Student: The site centres on a methionine in a target loop that runs alongside the binder's second strand. The target is a type 1 glutamine amidotransferase-like domain-containing protein from Actinomycetota.

Target sequence: MVELGWKSVGMLELTALPSIDEENWVPMVRETDALLVCGGDVLYLHHWMRESGLADLFPSLSETVYVGLSAGSMVMAPHVGQEFVGWKPAADGDSALGVVGFSIFPHLDNVMCPQNTMADAEKWAARVPVPGYAVDDETAIMVVDGAVQVISEGHWKLFER

The starting minibinder has 75 residues: MEHRVFRVIVRLKSGNILIQFVLVPKDVKDDEEVERIVERAVDDFLDFLGVDEDHEIEMEELPTNRPVYSYKDLQ

Predicted structure:
Amino acid sequence: MVELGWKSVGMLELTALPSIDEENWVPMVRETDALLVCGGDVLYLHHWMRESGLADLFPSLSETVYVGLSAGSMVMAPHVGQEFVGWKPAADGDSALGVVGFSIFPHLDNVMCPQNTMADAEKWAARVPVPGYAVDDETAIMVVDGAVQVISEGHWKLFER
Amino acid sequence: MEHRVFRVIVRLKSGNILIQFVLVPKDVKDDEEVERIVERAVDDFLDFLGVDEDHEIEMEELPTNRPVYSYKDLQ
């Protein structure tokens, strides 16, 4: 992360943001060169991004790079896929932020995620209503001005719709 | 368990700045223990980022207007 030339990196604790004054976190989000969002349960992450007000800021963050890891990547999709639904505070199915027009199946062929095979990615892709990228841990998806570029030293596949 | 919220600014020798919010359980009363919890969170973040350089830590407790719970506490 720091090796990518960014001078400032922010890491937020989303469960705390609704309980502190916006003056103590919003300026950091707006001014940080890179905002790092890590894993966990995707729909729980989505819920807290909405609850905290962070999601409402995203359209205004034209100069900040969002870096998503695992759930932090998946939450940007319009649908995460039923295979990734775990924690549910409400019965919203698999909907997420929809900042990008595609869904992501992460950790392809990772030994710590034995269900994340290409065969399982094919089943997942058949069920999501948008294009899907299945990516391993050596693959990144970069979106700049709506243009999607995959940067990889590993394996990935685009499932078109 | 309710938590206190600390904003932590890490200034690297390179001039890079890391900003993180760290949760400390409210039942931790010892200032030295609070510092150890924050320092461990910073070390974990630096390790995650692959950063191996000297740094300075600034921390500030933020006022909260309602209870804060960690992710594990809410599952």

How do they meet?

Tutor: Every structure and outcome here is a computed prediction, with nothing measured in a lab. The binder's second strand forms backbone hydrogen bonds with target Lys7, Val9 and that methionine, Met11. Its helix rests against target Met11 and Leu36, and its tail passes target Ser19 and Thr15 to reach Tyr44 and Trp48. Each mutant alters the template, the best binder so far.

Student: Binder Arg7 hydrogen-bonds to the backbone of target Asn24, and binder Asn16 touches target Lys7. What's the verdict on p.Arg7Ser + p.Asn16Tyr?

Tutor: Indifferent: no real change in predicted binding. Ser7 has no lasting contact, while Tyr16 spreads over target Val2, Lys7 and Val9. The arginine's bond may be dispensable, or the ring may compensate.

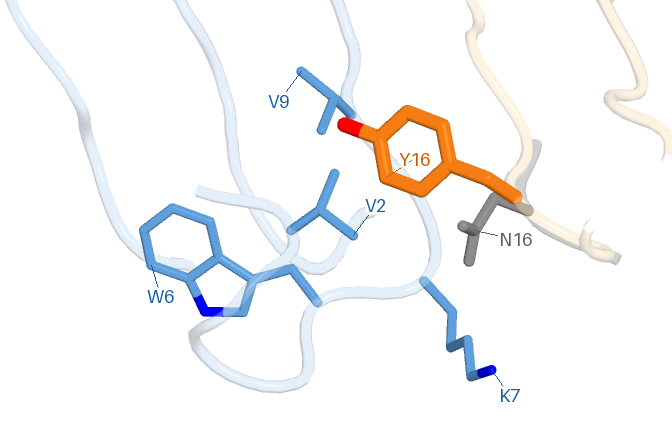
The p.Asn16Tyr site with target Val2, Trp6, Lys7 and Val9; close-ups show the old side chain gray, the new one orange and target residues blue. In every panel, a dashed line is a polar contact in that particular model; only those that persist from model to model count as bonds in the text.

Student: Take p.Arg7Asn + p.Ile17Val + p.Phe45Leu + p.Arg66Lys. Besides Arg7's bond, Ile17 pairs with target Lys7 and Val9, Phe45 touches target Met11, and Arg66 holds target Pro18 and Ser19. How does binding change?

Tutor: Predicted binding stays as is. Asn7 loses contact, Leu45 only grazes the target, and Lys66 releases Pro18. Val17 and Lys66 keep their main-chain hydrogen bonds, which may matter more.

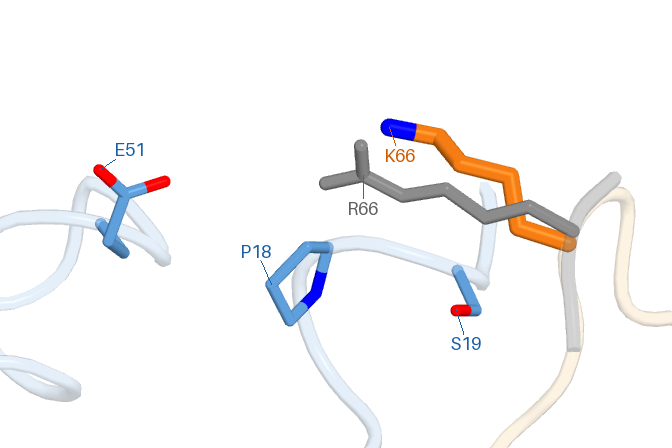
The p.Arg66Lys site with target Pro18, Ser19 and Glu51.

Student: Gln20 grazes target Met11. Phe21 pairs with Met11 and nestles among target Leu12, Ile20, Trp25 and Met28, while Leu62 touches target Ile20 and Asn24. I say p.Gln20Asn + p.Phe21Lys + p.Leu62Ile would impair recognition. True?

Tutor: True, predicted recognition is impaired, and no reliable arrangement emerges. A lysine charge beside that greasy patch could be costly, and asparagine is a poor strand former, but neither is isolated.

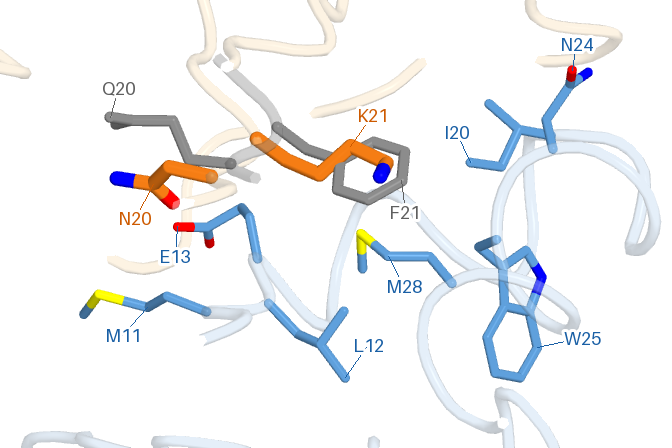
The p.Phe21Lys and p.Gln20Asn sites with target Met11, Leu12, Ile20, Trp25 and Met28.

Student: Does p.Asn16Ala + p.Phe21Gln + p.Leu62Ile + p.Arg66Asp make a better or worse binder? The old residues touch target Lys7, the greasy patch, Ile20 and Asn24, and Pro18 and Ser19, respectively.

Tutor: Neither; it is predicted to stay comparable. Gln21 keeps the Met11 pairing, lies against target Leu12 and Glu13, and hydrogen-bonds to Glu13's backbone, perhaps offsetting the lost ring. Ala16 makes little contact, Ile62 keeps leucine's partners, and Asp66 retains its backbone bond to Ser19.

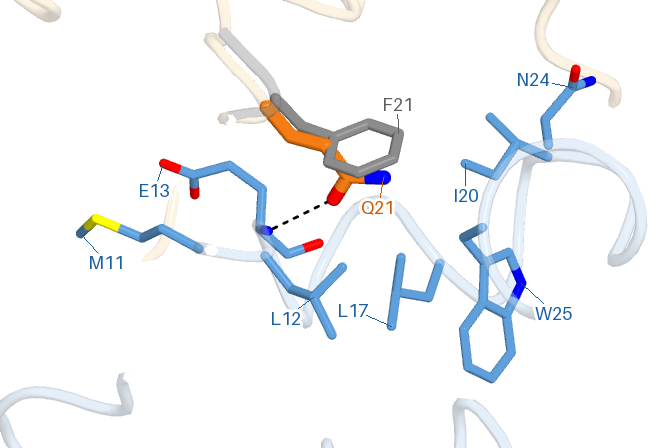
The p.Phe21Gln site with target Met11, Leu12, Glu13 and Trp25.

Student: Lys13 has no lasting contact, Ile19 pairs with target Val9 and Met11 and touches Met28, and Asn65 pairs with target Ser19. Is p.Lys13Pro + p.Ile19Glu + p.Asn65Phe an upgrade?

Tutor: No, more of a predicted sidegrade. Pro13 stays clear, and Glu19 keeps isoleucine's contacts, probably because the pairing uses its backbone. Phe65 adds packing on target Pro18 and Ile20 without evident benefit.

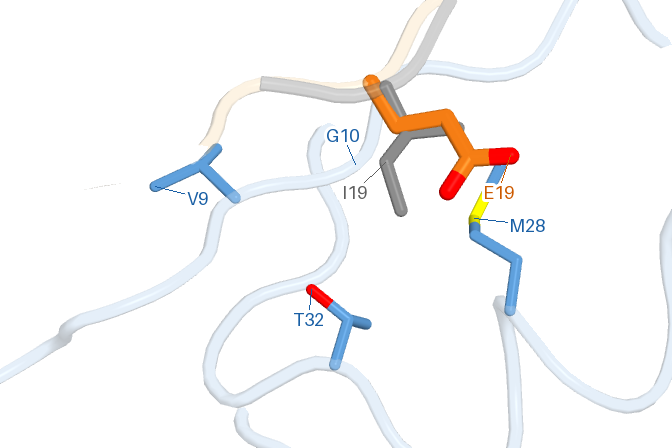
The p.Ile19Glu site with target Val9, Gly10, Met28 and Thr32.

Student: And the verdict on p.Ile19Glu + p.Asn65His, replacing those same partners of target Val9, Met11, Met28 and Ser19?

Tutor: Indifferent, with predicted binding essentially unchanged. Glu19 behaves as before. His65 keeps the pairing, bonds through its side chain to Ser19's backbone and touches target Ile20. Position 65 seems to accept varied side chains.

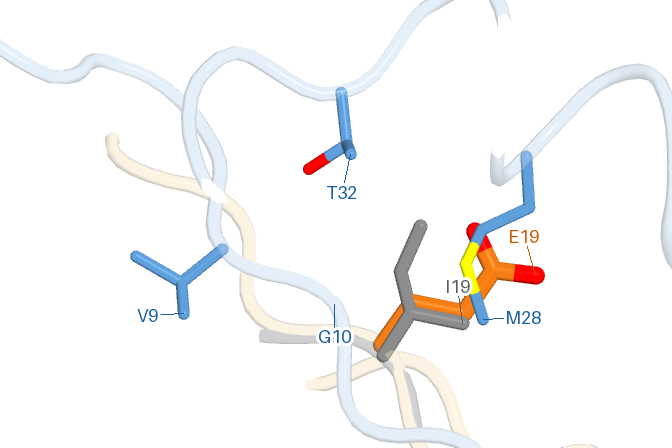
Target Val9, Gly10, Met28 and Thr32 around p.Ile19Glu.

Student: Phe21 fills the greasy patch, Phe45 meets target Met11, and Leu62 meets target Ile20 and Asn24. What does p.Phe21Trp + p.Phe45Tyr + p.Leu62Thr do?

Tutor: It leaves predicted binding where it is. Trp21 loses the backbone pairing but touches target Val9, Met11, Trp25 and Met28. Tyr45 shifts to target Gly10, Leu12 and Cys38, and Thr62 keeps Ile20. The larger rings apparently trade old contacts for new.

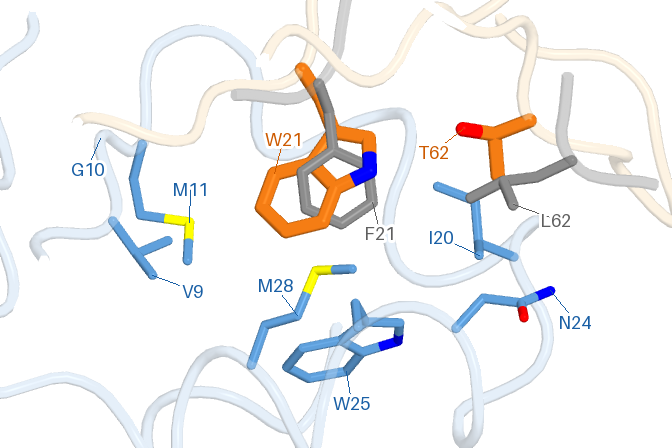
The p.Phe21Trp and p.Leu62Thr sites with target Met11, Ile20, Trp25 and Met28.

Student: Arg7 bonds to target Asn24, Gln20 and Phe45 adjoin target Met11, and Ser70 brushes target Thr15. Would p.Arg7Asn + p.Gln20Phe + p.Phe45Leu + p.Ser70Ile impair recognition?

Tutor: Yes, recognition is predicted to suffer, and the binder finds no convincing placement. Asn7 and Leu45 are tolerated in an earlier mutant, so suspicion falls on the added bulk of Phe20 or Ile70.

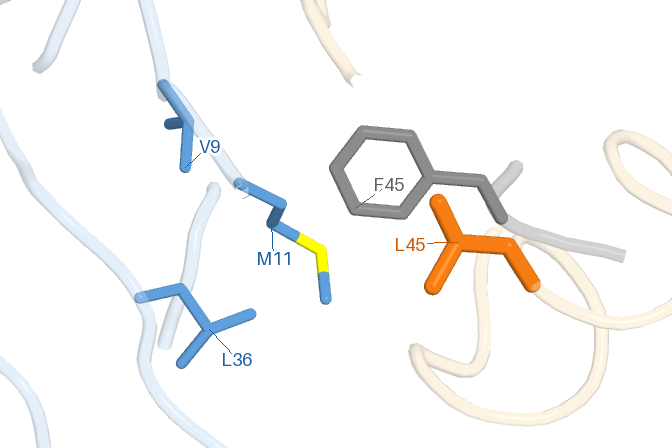
The p.Phe45Leu site with target Val9, Met11 and Leu36.

Student: Leu18 rests on target Val9, and Arg66 holds target Pro18 and Ser19. Better or worse with p.Leu18Tyr + p.Arg66Phe?

Tutor: Neither; the predictions are comparable. Tyr18 moves to target Ser8, and Phe66 keeps Ser19 but drops Pro18. Lysine, aspartate and phenylalanine all preserve the backbone bond at 66, suggesting that the main chain does the work.

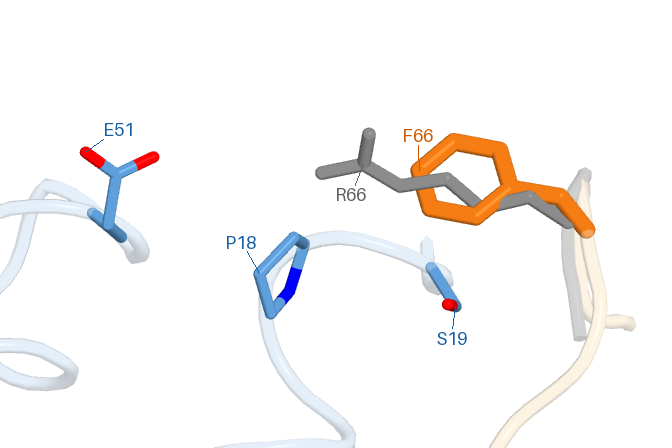
The p.Arg66Phe site with target Pro18, Ser19 and Glu51.

Student: Ile19 lies by target Val9, Met11 and Met28, and Phe45 by Met11. Tyr71 touches target Tyr44 and bonds to the backbone of target Asp41. Is p.Ile19Arg + p.Phe45Met + p.Tyr71Asp an upgrade?

Tutor: No, a sidegrade in the prediction. Arg19 and Met45 keep the old contacts, so position 19 accepts either charge. Asp71 hydrogen-bonds to Tyr44 but approaches the similarly charged target Glu13, effects that may cancel.

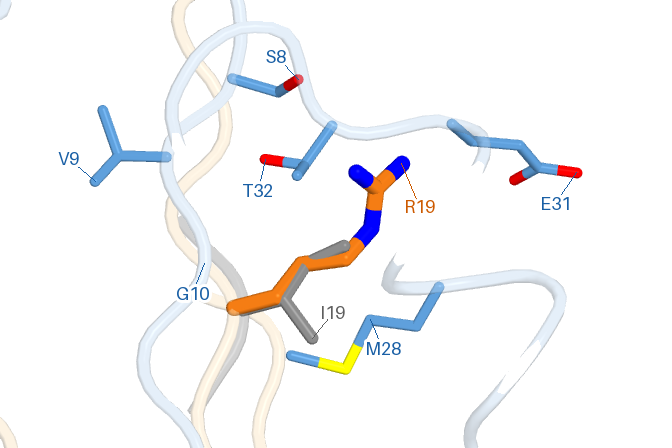
The p.Ile19Arg site with target Val9, Met28, Glu31 and Thr32.

Student: What's the verdict on p.Asn16Ile + p.Ile17Asp + p.Leu62His + p.Tyr71Thr? Asn16 and Ile17 lie along target Lys7 and Val9, Leu62 touches target Ile20 and Asn24, and Tyr71 meets target Asp41 and Tyr44.

Tutor: Unfavorable: weaker predicted binding, with no trustworthy complex. Aspartate suits strands poorly, unlike isoleucine or valine, so Asp17 might disturb the pairing. The other mutations could also contribute.

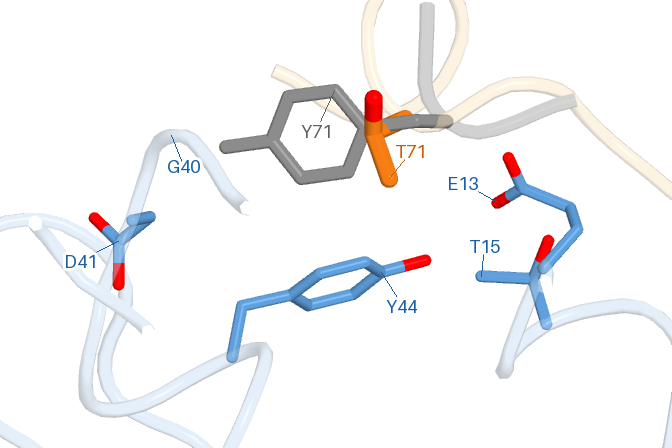
The p.Tyr71Thr site with target Glu13, Thr15, Asp41 and Tyr44.

Student: Leu23 touches target Glu13, Leu62 covers target Ile20 and Asn24, and Pro63 skims target Ser19 and Ile20. How does p.Leu23Lys + p.Leu62Ala + p.Pro63Arg change binding?

Tutor: It erodes predicted binding, leaving the placement uncertain. Lysine near Glu13 sounds attractive, but alanine may be too small to cover Ile20, and losing proline may loosen the tail. The causes can't be separated.

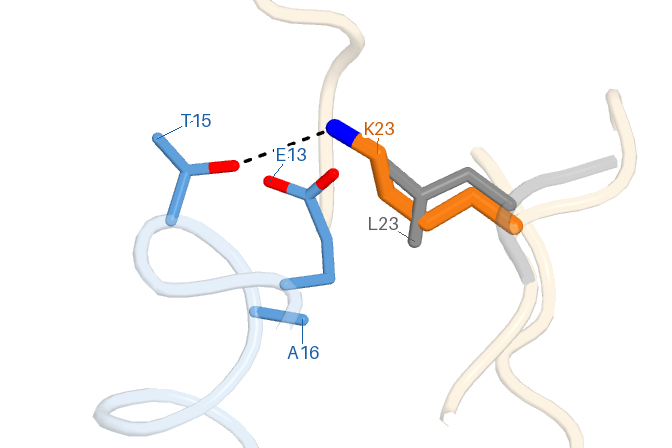
The p.Leu23Lys site with target Glu13, Thr15 and Ala16.

Student: Arg7 bonds to target Asn24, Ile19 pairs with target Val9 and Met11, and Gln20 grazes Met11. Suppose I claim p.Arg7Lys + p.Ile19Glu + p.Gln20Met impairs recognition.

Tutor: Not true; predicted recognition stays steady. Lys7 loses the bond, Glu19 keeps the pairing, and Met20 only brushes Met11. Arg7's bond again looks optional.

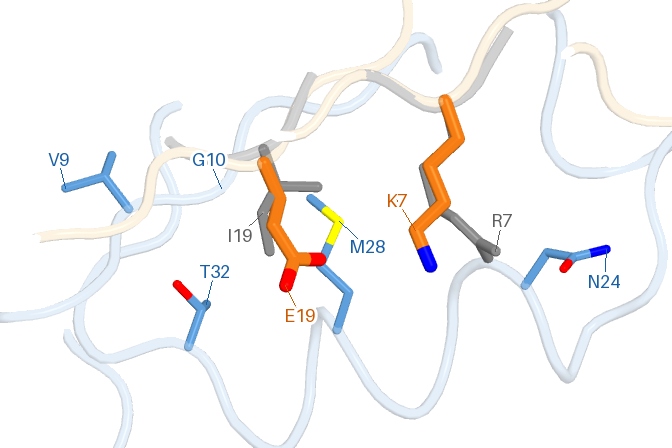
The p.Ile19Glu and p.Arg7Lys sites with target Val9, Asn24 and Met28.

Student: Ile19 and Phe21 pair around target Met11 and touch Met28, Asn65 pairs with target Ser19, and Lys72 has no lasting contact. Better or worse with p.Ile19Glu + p.Phe21Gln + p.Asn65Lys + p.Lys72Glu?

Tutor: A better binder, as predicted, and it becomes the template. Glu19 keeps the pairing, Gln21 bonds to target Glu13's backbone, and Lys65 forms a salt bridge with target Asp21. Glu72 stays clear. Glu19 and Gln21 each appear in neutral mutants, so the salt bridge or the combination may explain the gain.

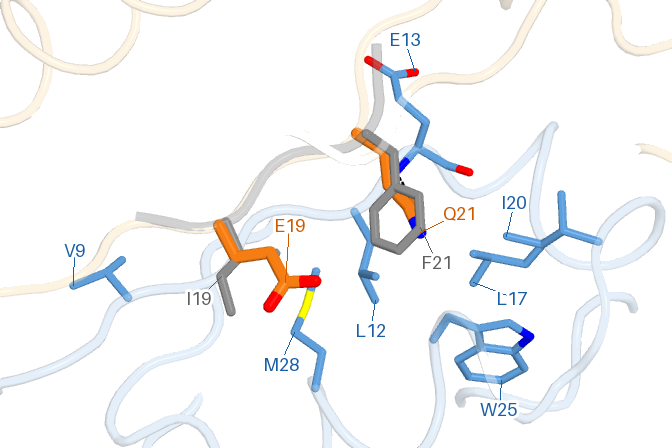
The p.Phe21Gln and p.Ile19Glu sites with target Val9, Leu12, Glu13 and Met28.

Student: In this template's helix, Leu46 has no lasting target contact and Leu49 touches target Met1. Is p.Leu46Lys + p.Leu49Arg an upgrade?

Tutor: Yes, a large predicted upgrade, and both mutations carry forward. Arg49 lies against target Val9, while Lys46 stays clear. In the tail, Tyr71 releases target Asp41 and gains Trp48, and Tyr71 and Gln75 form backbone bonds to target Tyr44. Charged residues may suit an exposed helix surface and let the binder settle differently, though the local contacts don't explain so large a gain.

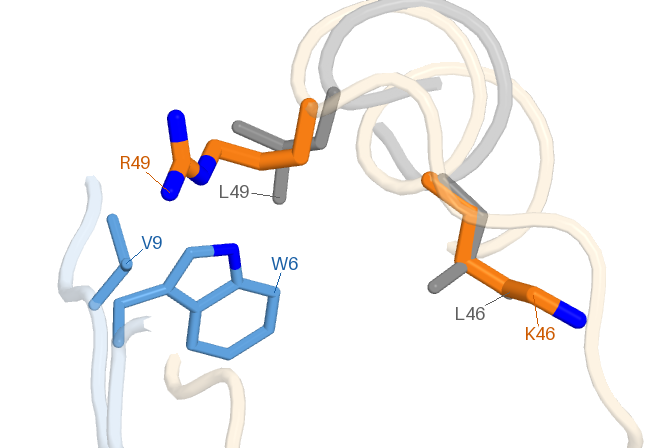
The p.Leu49Arg and p.Leu46Lys sites with target Trp6 and Val9, the old binder laid onto the new pose.

Student: Now Asn16 grazes target Lys7, Glu19 pairs with target Val9 and Met11, Leu62 touches target Ile20 and Asn24, and Leu74 touches target Thr15 and Trp48. The verdict on p.Asn16Ala + p.Glu19His + p.Leu62Ile + p.Leu74Ile?

Tutor: Strongly unfavorable: much weaker predicted binding and no dependable placement. Ala16 and Ile62 are tolerated in the starting design, pointing tentatively to His19 or Ile74. Isoleucine branches next to the backbone and may fit poorly against Trp48.

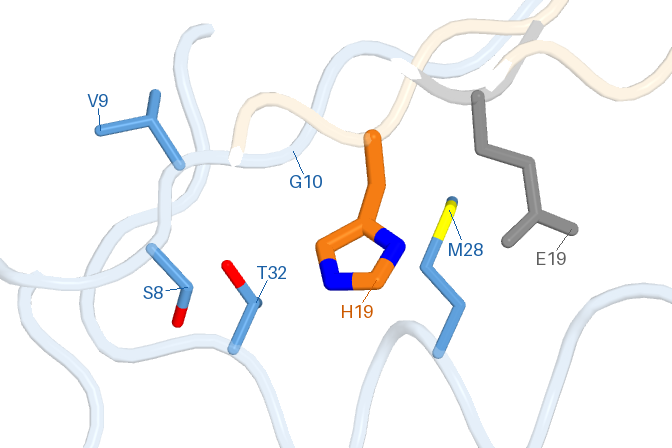
The p.Glu19His site with target Val9, Gly10, Met28 and Thr32.

Student: What does p.Asn16Thr + p.Arg49Lys + p.Arg66Leu + p.Leu74Val do? The old residues meet target Lys7, Val9, Pro18 and Ser19, and Thr15 and Trp48, respectively.

Tutor: It sharply erodes predicted binding. Thr16 makes little contact, Lys49 keeps Val9, and Leu66 retains only its backbone bond. Val74 shifts to target Tyr44, and both it and binder Tyr71 lose Thr15 and Trp48. Early branching at 74 is again a suspect, although never tested alone.

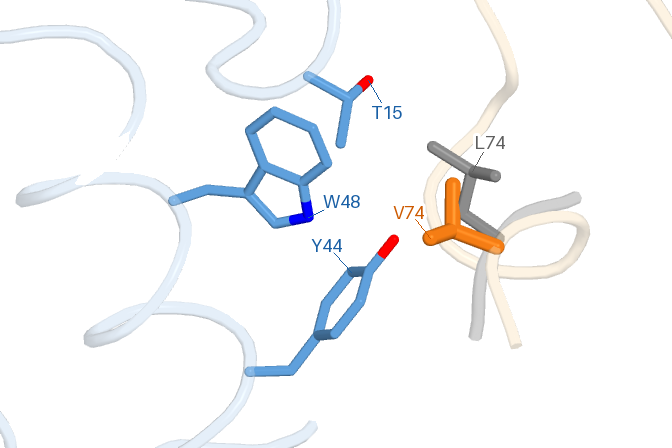
The p.Leu74Val site with target Thr15, Tyr44 and Trp48.

Student: Asn16 grazes target Lys7, Gln20 grazes target Met11, and Glu56 has no lasting contact. Would p.Asn16Asp + p.Gln20Met + p.Glu56Ser impair recognition?

Tutor: No, predicted recognition improves, making this the template. Met20 now packs against Met11, a plausible hydrophobic gain, though it belongs to a neutral mutant earlier. Ser56 stays clear, Asp16 approaches the similarly charged target Glu3, and binder Ile17 loses its backbone pairing, so the contacts explain the result only partly.

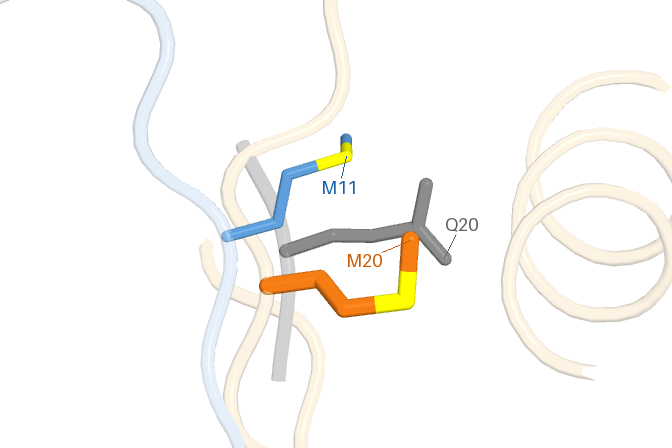
The p.Gln20Met site with target Met11.

Student: Which design comes out best overall?

Tutor: That last one, predicted to bind far better than the start, with a confidently modelled interface. It carries p.Asn16Asp + p.Ile19Glu + p.Gln20Met + p.Phe21Gln + p.Leu46Lys + p.Leu49Arg + p.Glu56Ser + p.Asn65Lys + p.Lys72Glu.

Final sequence: MEHRVFRVIVRLKSGDILEMQVLVPKDVKDDEEVERIVERAVDDFKDFRGVDEDHSIEMEELPTKRPVYSYEDLQ

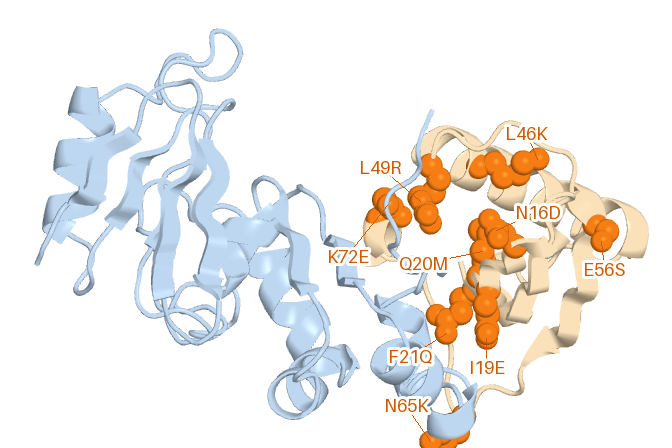
The final complex, with the target pale blue, the binder pale orange and side chains that differ from the start as orange spheres.

Student: So what does this target want from a binder?

Tutor: The predictions favor a strand whose positions 19 and 21 pair with target Val9 and Met11. Glutamate serves at 19, and glutamine at 21 also reaches target Glu13's backbone. Methionine at 20 and phenylalanine at 45 pack against Met11, and leucine at 62 covers target Ile20.

In the tail, they favor backbone bonds from 65 and 66 to target Ser19, where side chains can vary, and Tyr71 and Leu74 against target Thr15 and Trp48. On the helix, they prefer Lys46 with Arg49 over the leucines, although neither those contacts nor Lys65's salt bridge stands out in the final interface.

They disfavor mutants containing aspartate at 17, histidine at 19, asparagine or phenylalanine at 20, lysine at 21, alanine or histidine at 62, or isoleucine or valine at 74. Each comes with other mutations, so treat these as cautions rather than proven causes.